# A nanobody against a TusA family sulfurtransferase

The surface this nanobody covers is a strand near the N terminus of a TusA family sulfurtransferase from Endobacter medicaginis, together with the loop that follows and part of a nearby helix. All structures and binding effects here are computed rather than measured, and may be mistaken.

Target sequence: MQRMDPLLDLTAERCPMTFVRVRLALDSLPAPATLHVRLRDPQAVGNVTRSATALGCTVSAAAPRDDGDAVLTIRKPISSRQTG

Starting nanobody: DVQLVESGGGLVQPGGSLRLSCAASGDTSSIKMMGWYRQAPGKQRELVATITSGGSTDYADSVKGRFTISRDNAKNTVYLQMNSLRPEDTAVYYCNAVVKLSRYLLLRYWGQGTLVTVSS

Co-folded model of the target and the binder:
């Protein structure tokens, strides 16, 4: 099995584009999947978390990075669920 | 897809040297960065060294002056020369490659690891 993990780097983006990019990345991945998202905008952490949770994903934060950026882990659920 | 194969690990006495190799195969033209990470028992994986496709290098403070990363672009192979090894350098060393899939999306590929043990 190939060892690969996707990372979406949105450190140059601000709300609302941060979630737009997260949604596009999630749509491009098979289900189930794990997507790591790197964010610099503090408001984006809350917005992405709320929006991804509303889509049925599970969101957790990694330990804070030394450079101040946040990395979220978003788990896309099995596609046979109602939300899809 | 990209596949990474590490080699060169082994048992070495303190003060000794090892050279790790990581050969990349598959769709290697998209690789933007390669590097080495290590994970000691009971610890989180930590960055050791990186090299970009343009040749820029970066090192963890704990290895500066002792470790050197280099790249042979023709072979798609990255090397880690480890000198003046210490027992705290004992870890599984993982090769990593970063492919930029789009402006925002990176795919991080990992090798299976090669064990380095520094012990007298």
């Amino acid at each position: 099995m190939q060892r690969m993990d996707p990372l979406l780097d949105l450190t140059a983006e601000r709300c609302p584009m941060t979630f737009v990019r997260v949604r596009l990345a999630l749509d491009s991945l098979p289900a189930p999947a794990t997507l790591h998202v790197r964010l610099r905008d503090p408001q984006a952490v809350g917005n992405v978390t709320r929006s991804a949770t509303a889509l049925g994903c599970t969101v957790s934060a990694a330990a804070p990075r030394d450079d101040g950026d946040a990395v979220l882990t978003i788990r896309k659920p099995i596609s046979s669920r109602q939300t899809g | 897809d990209v596949q990474l194969v590490e080699s060169g690990g082994g048992l070495v006495q303190p003060g000794g040297s090892l050279r790790l190799s990581c050969a990349a195969s598959g769709d290697t033209s998209s690789i933007k960065m390669m590097g080495w990470y290590r994970q000691a028992p009971g610890k989180q994986r930590e960055l050791v060294a990186t090299i970009t496709s343009g040749g820029s290098t970066d090192y963890a403070d704990s290895v500066k002056g002792r470790f050197t990363i280099s790249r042979d672009n023709a072979k798609n192979t990255v090397y880690l020369q480890m000198n003046s090894l210490r027992p705290e350098d004992t870890a599984v060393y993982y090769c990593n490659a970063v492919v930029k899939l789009s402006r925002y999306l990176l795919l991080r590929y990992w090798g299976q690891g090669t064990l380095v043990t520094v012990s007298s």

Numbering is sequential along each chain and follows no antibody scheme. The binder's CDR3 lies alongside the target strand, with backbone hydrogen bonds from binder Tyr104, Leu106, Arg108 and framework Trp110 to target Asp9, Leu7, Asp5 and Arg3, respectively. Each design is compared with the parent sequence, meaning the best one up to that point.

## CDR3 along the target strand

The first design is R108I+Y109E. Binder Arg108 lies against target Asp5 and forms a salt bridge with it, while Tyr109 rests on target Met4. With both mutations made, recognition of the target is predicted to deteriorate. No reliable pose emerges, and the starting sequence remains the parent. Isoleucine cannot pair with a carboxylate, and glutamate is a poor partner for methionine, so either change could be responsible.

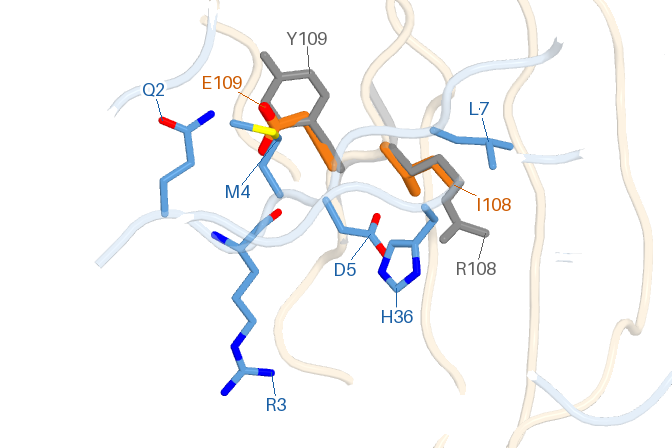
R108I+Y109E laid onto the parent's pose near target Met4, Asp5 and Leu7, with old side chains gray, new ones orange and target residues blue. Here and below, any dashes link polar atoms that lie close in one sampled model; some don't hold up in repeat predictions, and the text doesn't count them.

Y104K replaces a binder tyrosine that contacts target Leu8, Leu10, Glu13 and Arg21 and hydrogen bonds to the last two. Upon this mutation, the complex is expected to form less readily. The model cannot place the variant with confidence. Lysine might suit Glu13, but it probably fills the site less well than a ring and would bring a positive charge toward Arg21.

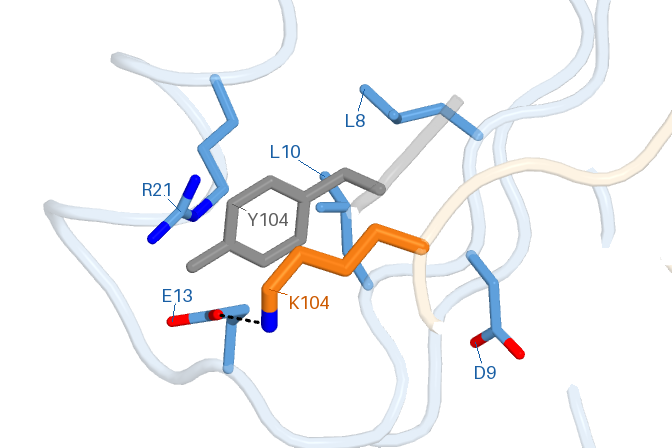
Y104K beside target Leu8, Asp9, Leu10, Glu13 and Arg21.

Y109Q changes only the binder residue that rests on target Met4. For this variant, predicted affinity falls relative to the parent sequence. Its binding geometry is uncertain. Glutamine is uncharged, so the result suggests that losing the aromatic surface against methionine is costly even without adding a charge.

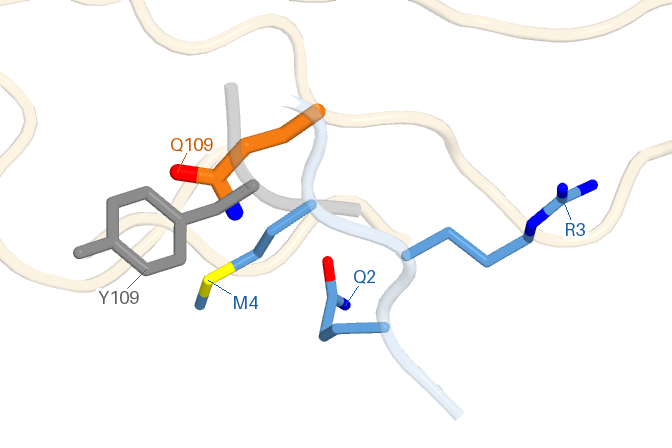
Y109Q beside target Gln2, Arg3 and Met4.

Y104D+R108F alters both the tyrosine between target Glu13 and Arg21 and the arginine paired with target Asp5. Introduced into this binder, the pair is a predicted setback. Again there is no trustworthy pose. Aspartate is short and could repel Glu13, while phenylalanine cannot make the salt bridge, but their costs cannot be separated.

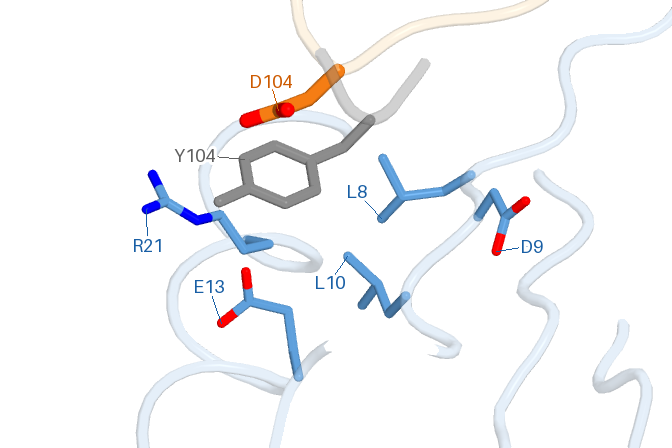
Y104D laid onto the parent's pose near target Leu8, Leu10, Glu13 and Arg21.

In K100R+Y109F, binder Lys100 starts with no stable target contact, and Tyr109 again starts on target Met4. Once these mutations are made, the modelled interaction is strengthened, and this design becomes the parent sequence. Arg100 forms a salt bridge with target Asp9, and Phe109 keeps the Met4 contact, so the tyrosine hydroxyl appears dispensable.

The pose also shifts. Binder Leu106 gains contact with Asp9, Leu105 leaves target Leu8, framework Leu47 meets target Arg65, and binder Asp58 comes near the like charge of target Asp66. Arginine's longer reach is an attractive explanation for the gain, though the phenylalanine may contribute too.

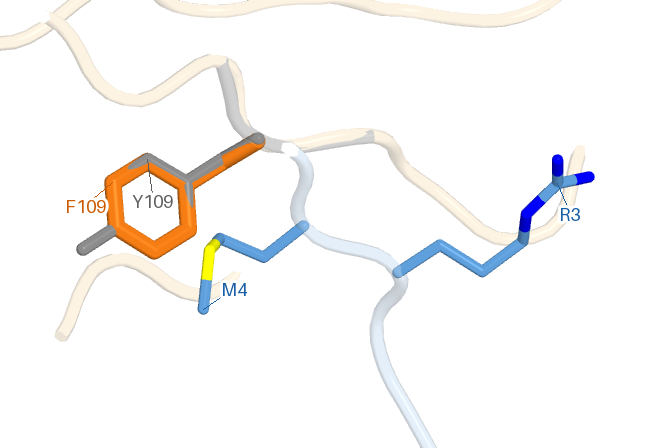
Y109F beside target Arg3 and Met4, with the old binder laid onto the new pose.

## The edges near target Asp9, Arg65 and Asp66

D58N+R103Y changes CDR2 Asp58, which sits near target Asp66, and CDR3 Arg103, which only grazes target Asp9. The predicted outcome for engagement of the target is a large loss. No dependable pose is found. Removing a clash of like charges might have been expected to help, so the parent's contacts do not readily explain this. The acid at 58 or the base at 103 may matter more than it appears to.

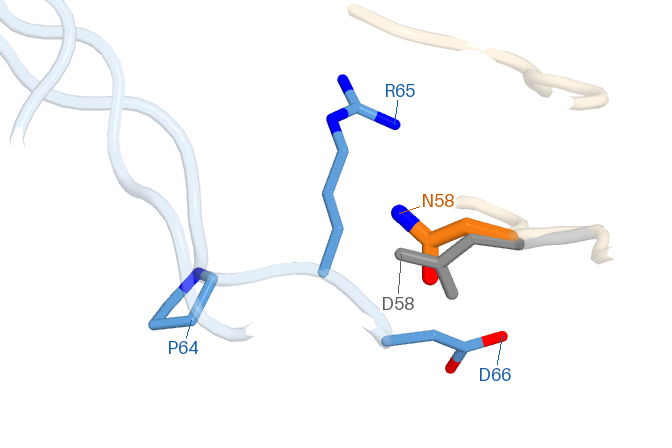
D58N laid onto the parent's pose near target Pro64, Arg65 and Asp66.

M33S+R103K involves two marginal contacts, CDR1 Met33 with target Arg65 and Arg103 with target Asp9. With this pair in place, recognition is predicted to improve, and both mutations are carried forward. Ser33 has no persistent target contact, and Lys103 brushes Asp9 much as arginine did. The contacts do not account for the gain, and neither mutation can be credited alone.

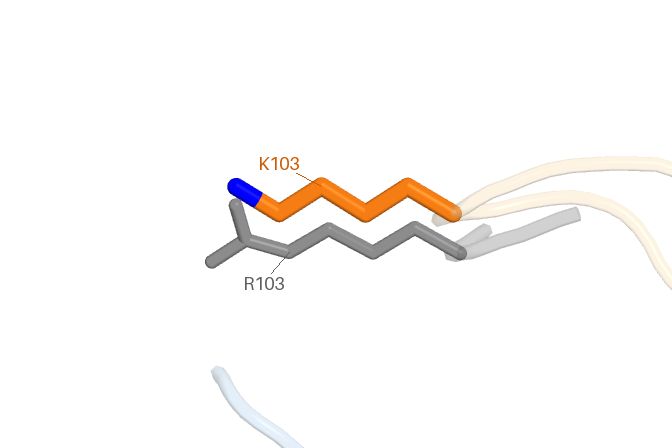
R103K, with no target residue close enough to be drawn.

## The middle of the paired strand

L106Y+L107F puts aromatic rings in place of two binder leucines. Leu106 lies against target Leu7 and Asp9, and Leu107 against target Met4 and Pro6. Upon these mutations, the complex is predicted to form far less readily. The variant has no convincing pose. One or both rings may be too bulky to let the two backbones stay paired.

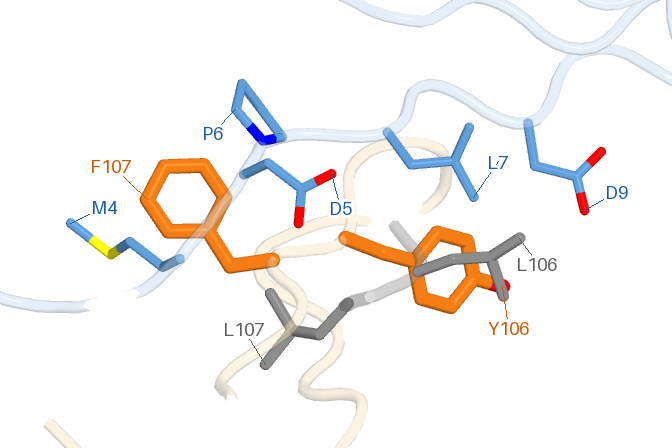
L106Y+L107F beside target Met4, Asp5, Pro6, Leu7 and Asp9.

T57V+L106I combines a mutation at CDR2 Thr57, which scarcely reaches target Asp66, with another at the leucine covering target Leu7 and Asp9. For this variant, computed affinity falls sharply. Ile106 keeps the backbone hydrogen bond and the packing with Leu7 but loses Asp9, and Val57 makes no lasting contact.

Elsewhere, binder Leu105 returns to target Leu8, and binder Asp58 loses its contacts with target Arg65 and Asp66. Isoleucine branches closer to the backbone than leucine and may seat the binder differently, although the valine could equally have disturbed neighboring Asp58.

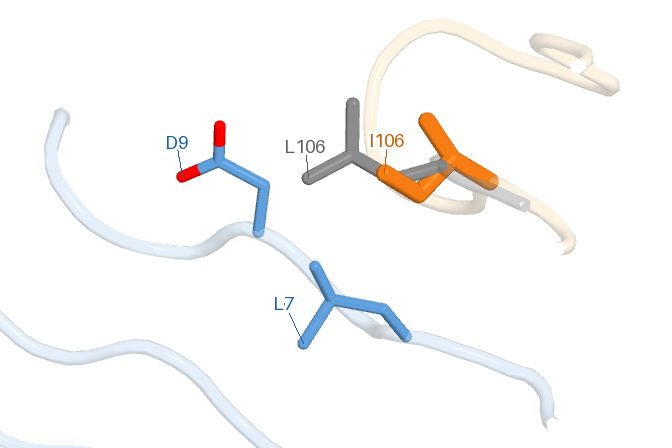
L106I beside target Leu7 and Asp9.

## CDR2 and the target's Arg65–Asp66 loop

Y59R changes a binder tyrosine at the fringe of target Asp66. Introduced into the parent sequence, it is predicted to be about neutral for binding and is not kept. Arg59 makes only the same glancing contact. A complementary charge seems to offer little when it forms no salt bridge.

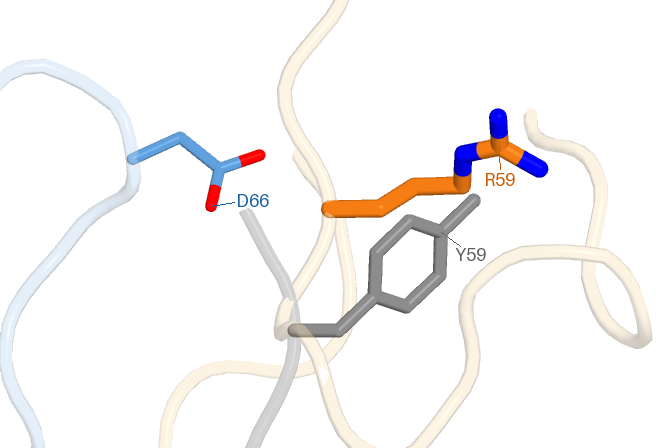
Y59R near target Asp66.

D58E lengthens a binder side chain that lies against target Arg65 and Asp66 and hydrogen bonds to the Asp66 backbone. Once it is made, the predicted interaction is strengthened, and this design becomes the parent sequence. Glu58 keeps those contacts and adds a salt bridge with Arg65. The extra methylene probably brings the carboxylate within reach of the arginine, a benefit that comes even though the like charge of Asp66 remains close.

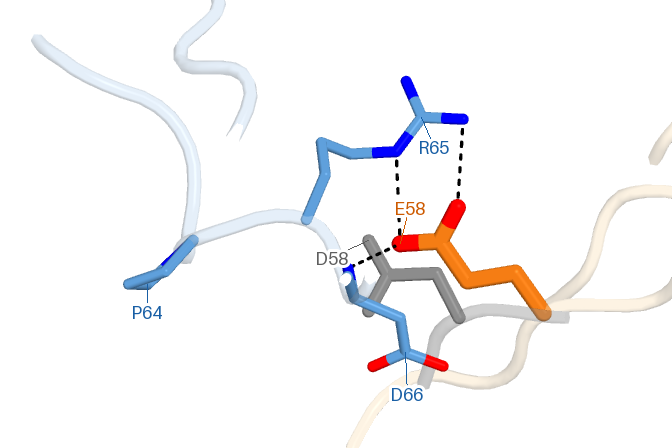
D58E beside target Pro64, Arg65 and Asp66.

## The CDR3 tip and the neighboring rim

R100L+L106E changes the binder arginine that bridges to target Asp9 and the leucine that covers target Leu7 and Asp9. The modelled outcome for engagement is a large loss. Leu100 has no stable contact, and Glu106 keeps only its backbone hydrogen bond. Binder Leu47 and Glu58 both lose target Arg65, while Leu105 regains target Leu8. Removing a positive charge and adding a negative one near Asp9, with less hydrophobic cover for Leu7, plausibly unsettles the whole pose.

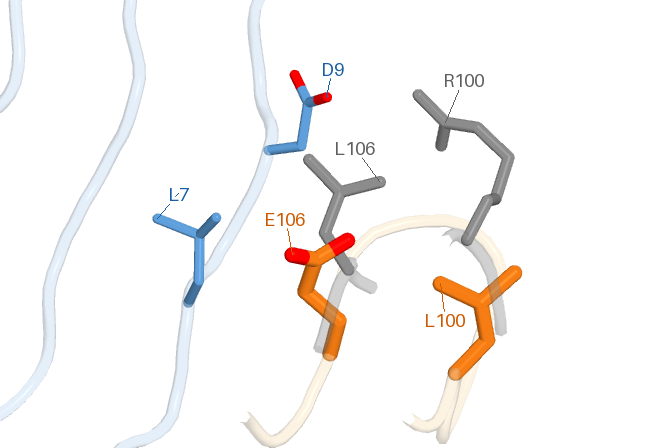
R100L+L106E near target Leu7 and Asp9.

Y104R returns to the binder tyrosine, which now contacts target Leu10, Glu13 and Arg21 and still hydrogen bonds to the latter two. With this mutation, recognition is expected to deteriorate markedly. Arg104 keeps the backbone bond to target Asp9 and gains a salt bridge with Glu13, but it loses Leu10 and presses against the like charge of Arg21.

Further along, binder Leu105 loses target Pro6, and binder Arg108 loses its salt bridge with target Asp5. Taken with the lysine and aspartate variants, this suggests that a site holding both charges prefers a neutral ring able to hydrogen bond to each.

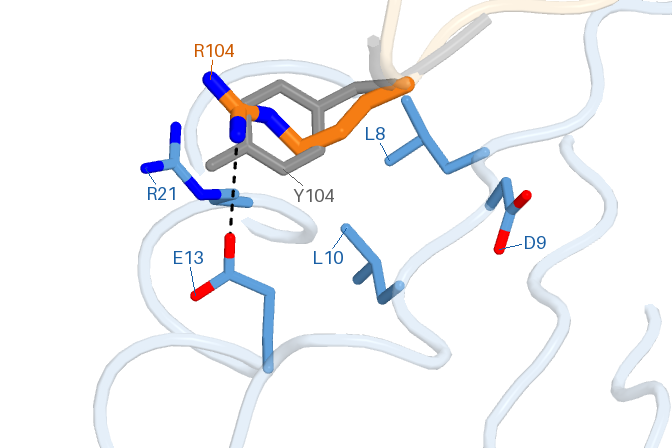
Y104R beside target Asp9, Leu10, Glu13 and Arg21.

R100K+K103Q alters the two basic binder residues near target Asp9, where Arg100 makes a salt bridge and Lys103 only a faint contact. Upon these mutations, the modelled complex forms much less readily. Neither new side chain holds a target contact. Binder Leu47 and Glu58 again lose target Arg65, and Leu105 again meets target Leu8. Lysine apparently cannot stand in for arginine at 100, though the loss of charge at 103 may share the blame.

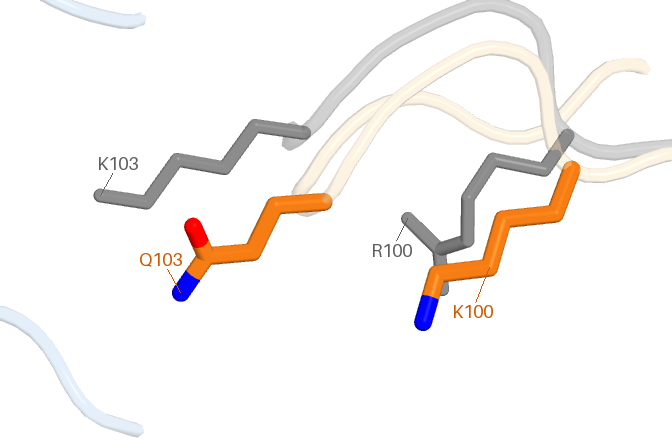
R100K+K103Q, with the old binder laid onto the new pose and no target residue close enough to be drawn.

Y59F removes the hydroxyl from the binder tyrosine that skims target Asp66. For this variant, predicted affinity stays roughly level, and the parent sequence is retained. Phe59 is just as peripheral. Together with the arginine variant, this implies that the side chain here contributes little.

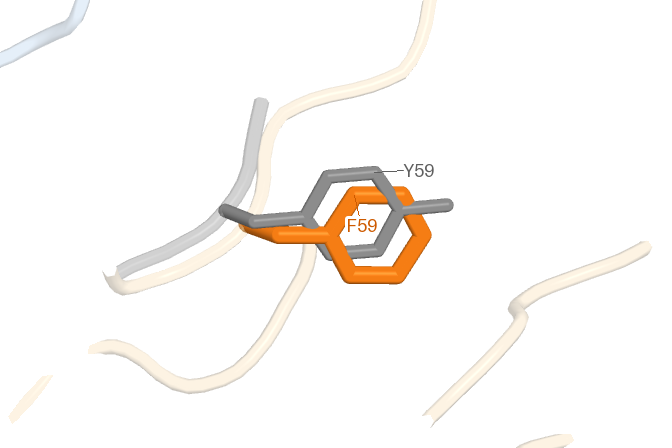
Y59F, with no target residue close enough to be drawn.

R100K+Y104R changes the binder's salt bridge partner for target Asp9 and its ring against target Leu10, Glu13 and Arg21. Introduced together, the mutations are a severe predicted setback. Lys100 makes no stable contact, and Arg104 again pairs with Glu13 while crowding Arg21. Binder Leu47 and Glu58 lose their packing on target Arg65, and Leu105 loses target Pro6.

Y104R is very costly by itself, so the lysine's share is unclear. Still, every replacement of Arg100 coincides with lost packing on Arg65, hinting that the Asp9 bridge helps orient the binder.

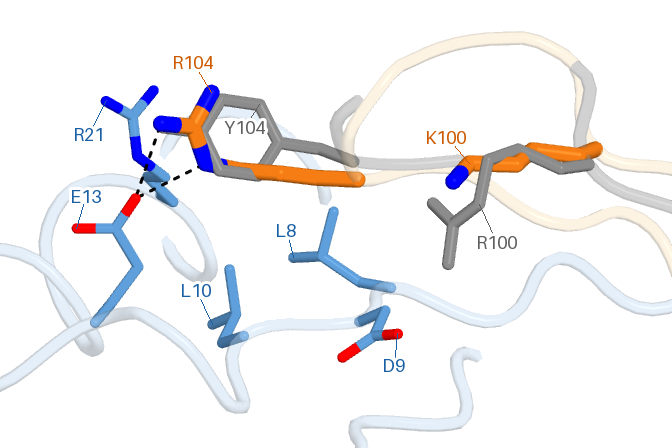
R100K+Y104R near target Asp9, Leu10, Glu13 and Arg21.

## What the target asks of a binder

The best design overall carries M33S+D58E+K100R+R103K+Y109F. It has a confidently modelled interface and is predicted to bind far better than the starting nanobody.

Final sequence: DVQLVESGGGLVQPGGSLRLSCAASGDTSSIKSMGWYRQAPGKQRELVATITSGGSTEYADSVKGRFTISRDNAKNTVYLQMNSLRPEDTAVYYCNAVVRLSKYLLLRFWGQGTLVTVSS

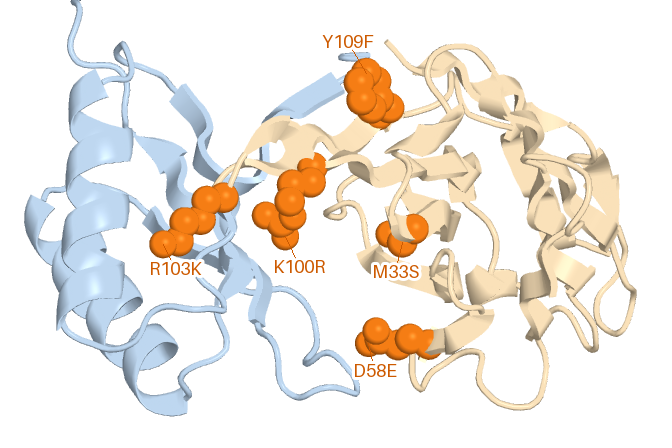
The whole final complex, with the target pale blue, the binder pale orange and the side chains that differ from the start as orange spheres.

The predictions favor a CDR3 that pairs its backbone with the target from Arg3 to Asp9. Along that strand they favor an aromatic residue at binder 109 against target Met4, leucines at 106 and 107 over target Leu7 and Pro6, and arginines at 108 and 100 for target Asp5 and Asp9. Tyrosine is preferred at binder 104, spanning target Leu10, Glu13 and Arg21. The preferences at 100, 106, 107 and 108 are less certain, since those positions change only alongside others.

At the second patch, the models favor glutamate at binder 58, reaching target Arg65 while binder Leu47 packs on the same residue. Framework Lys64 and Gln44 add polar contacts with target Asp66 and Ser60, though neither is varied. Binder position 59 tolerates both arginine and phenylalanine.

The predictions argue against a charge at binder 104, glutamine or glutamate at 109 and, more tentatively, changing the shape of the central leucines or giving up the positive charge at 103. A new salt bridge looks worthwhile where it adds to existing contacts, and unhelpful where it costs packing or sets one positive charge against another.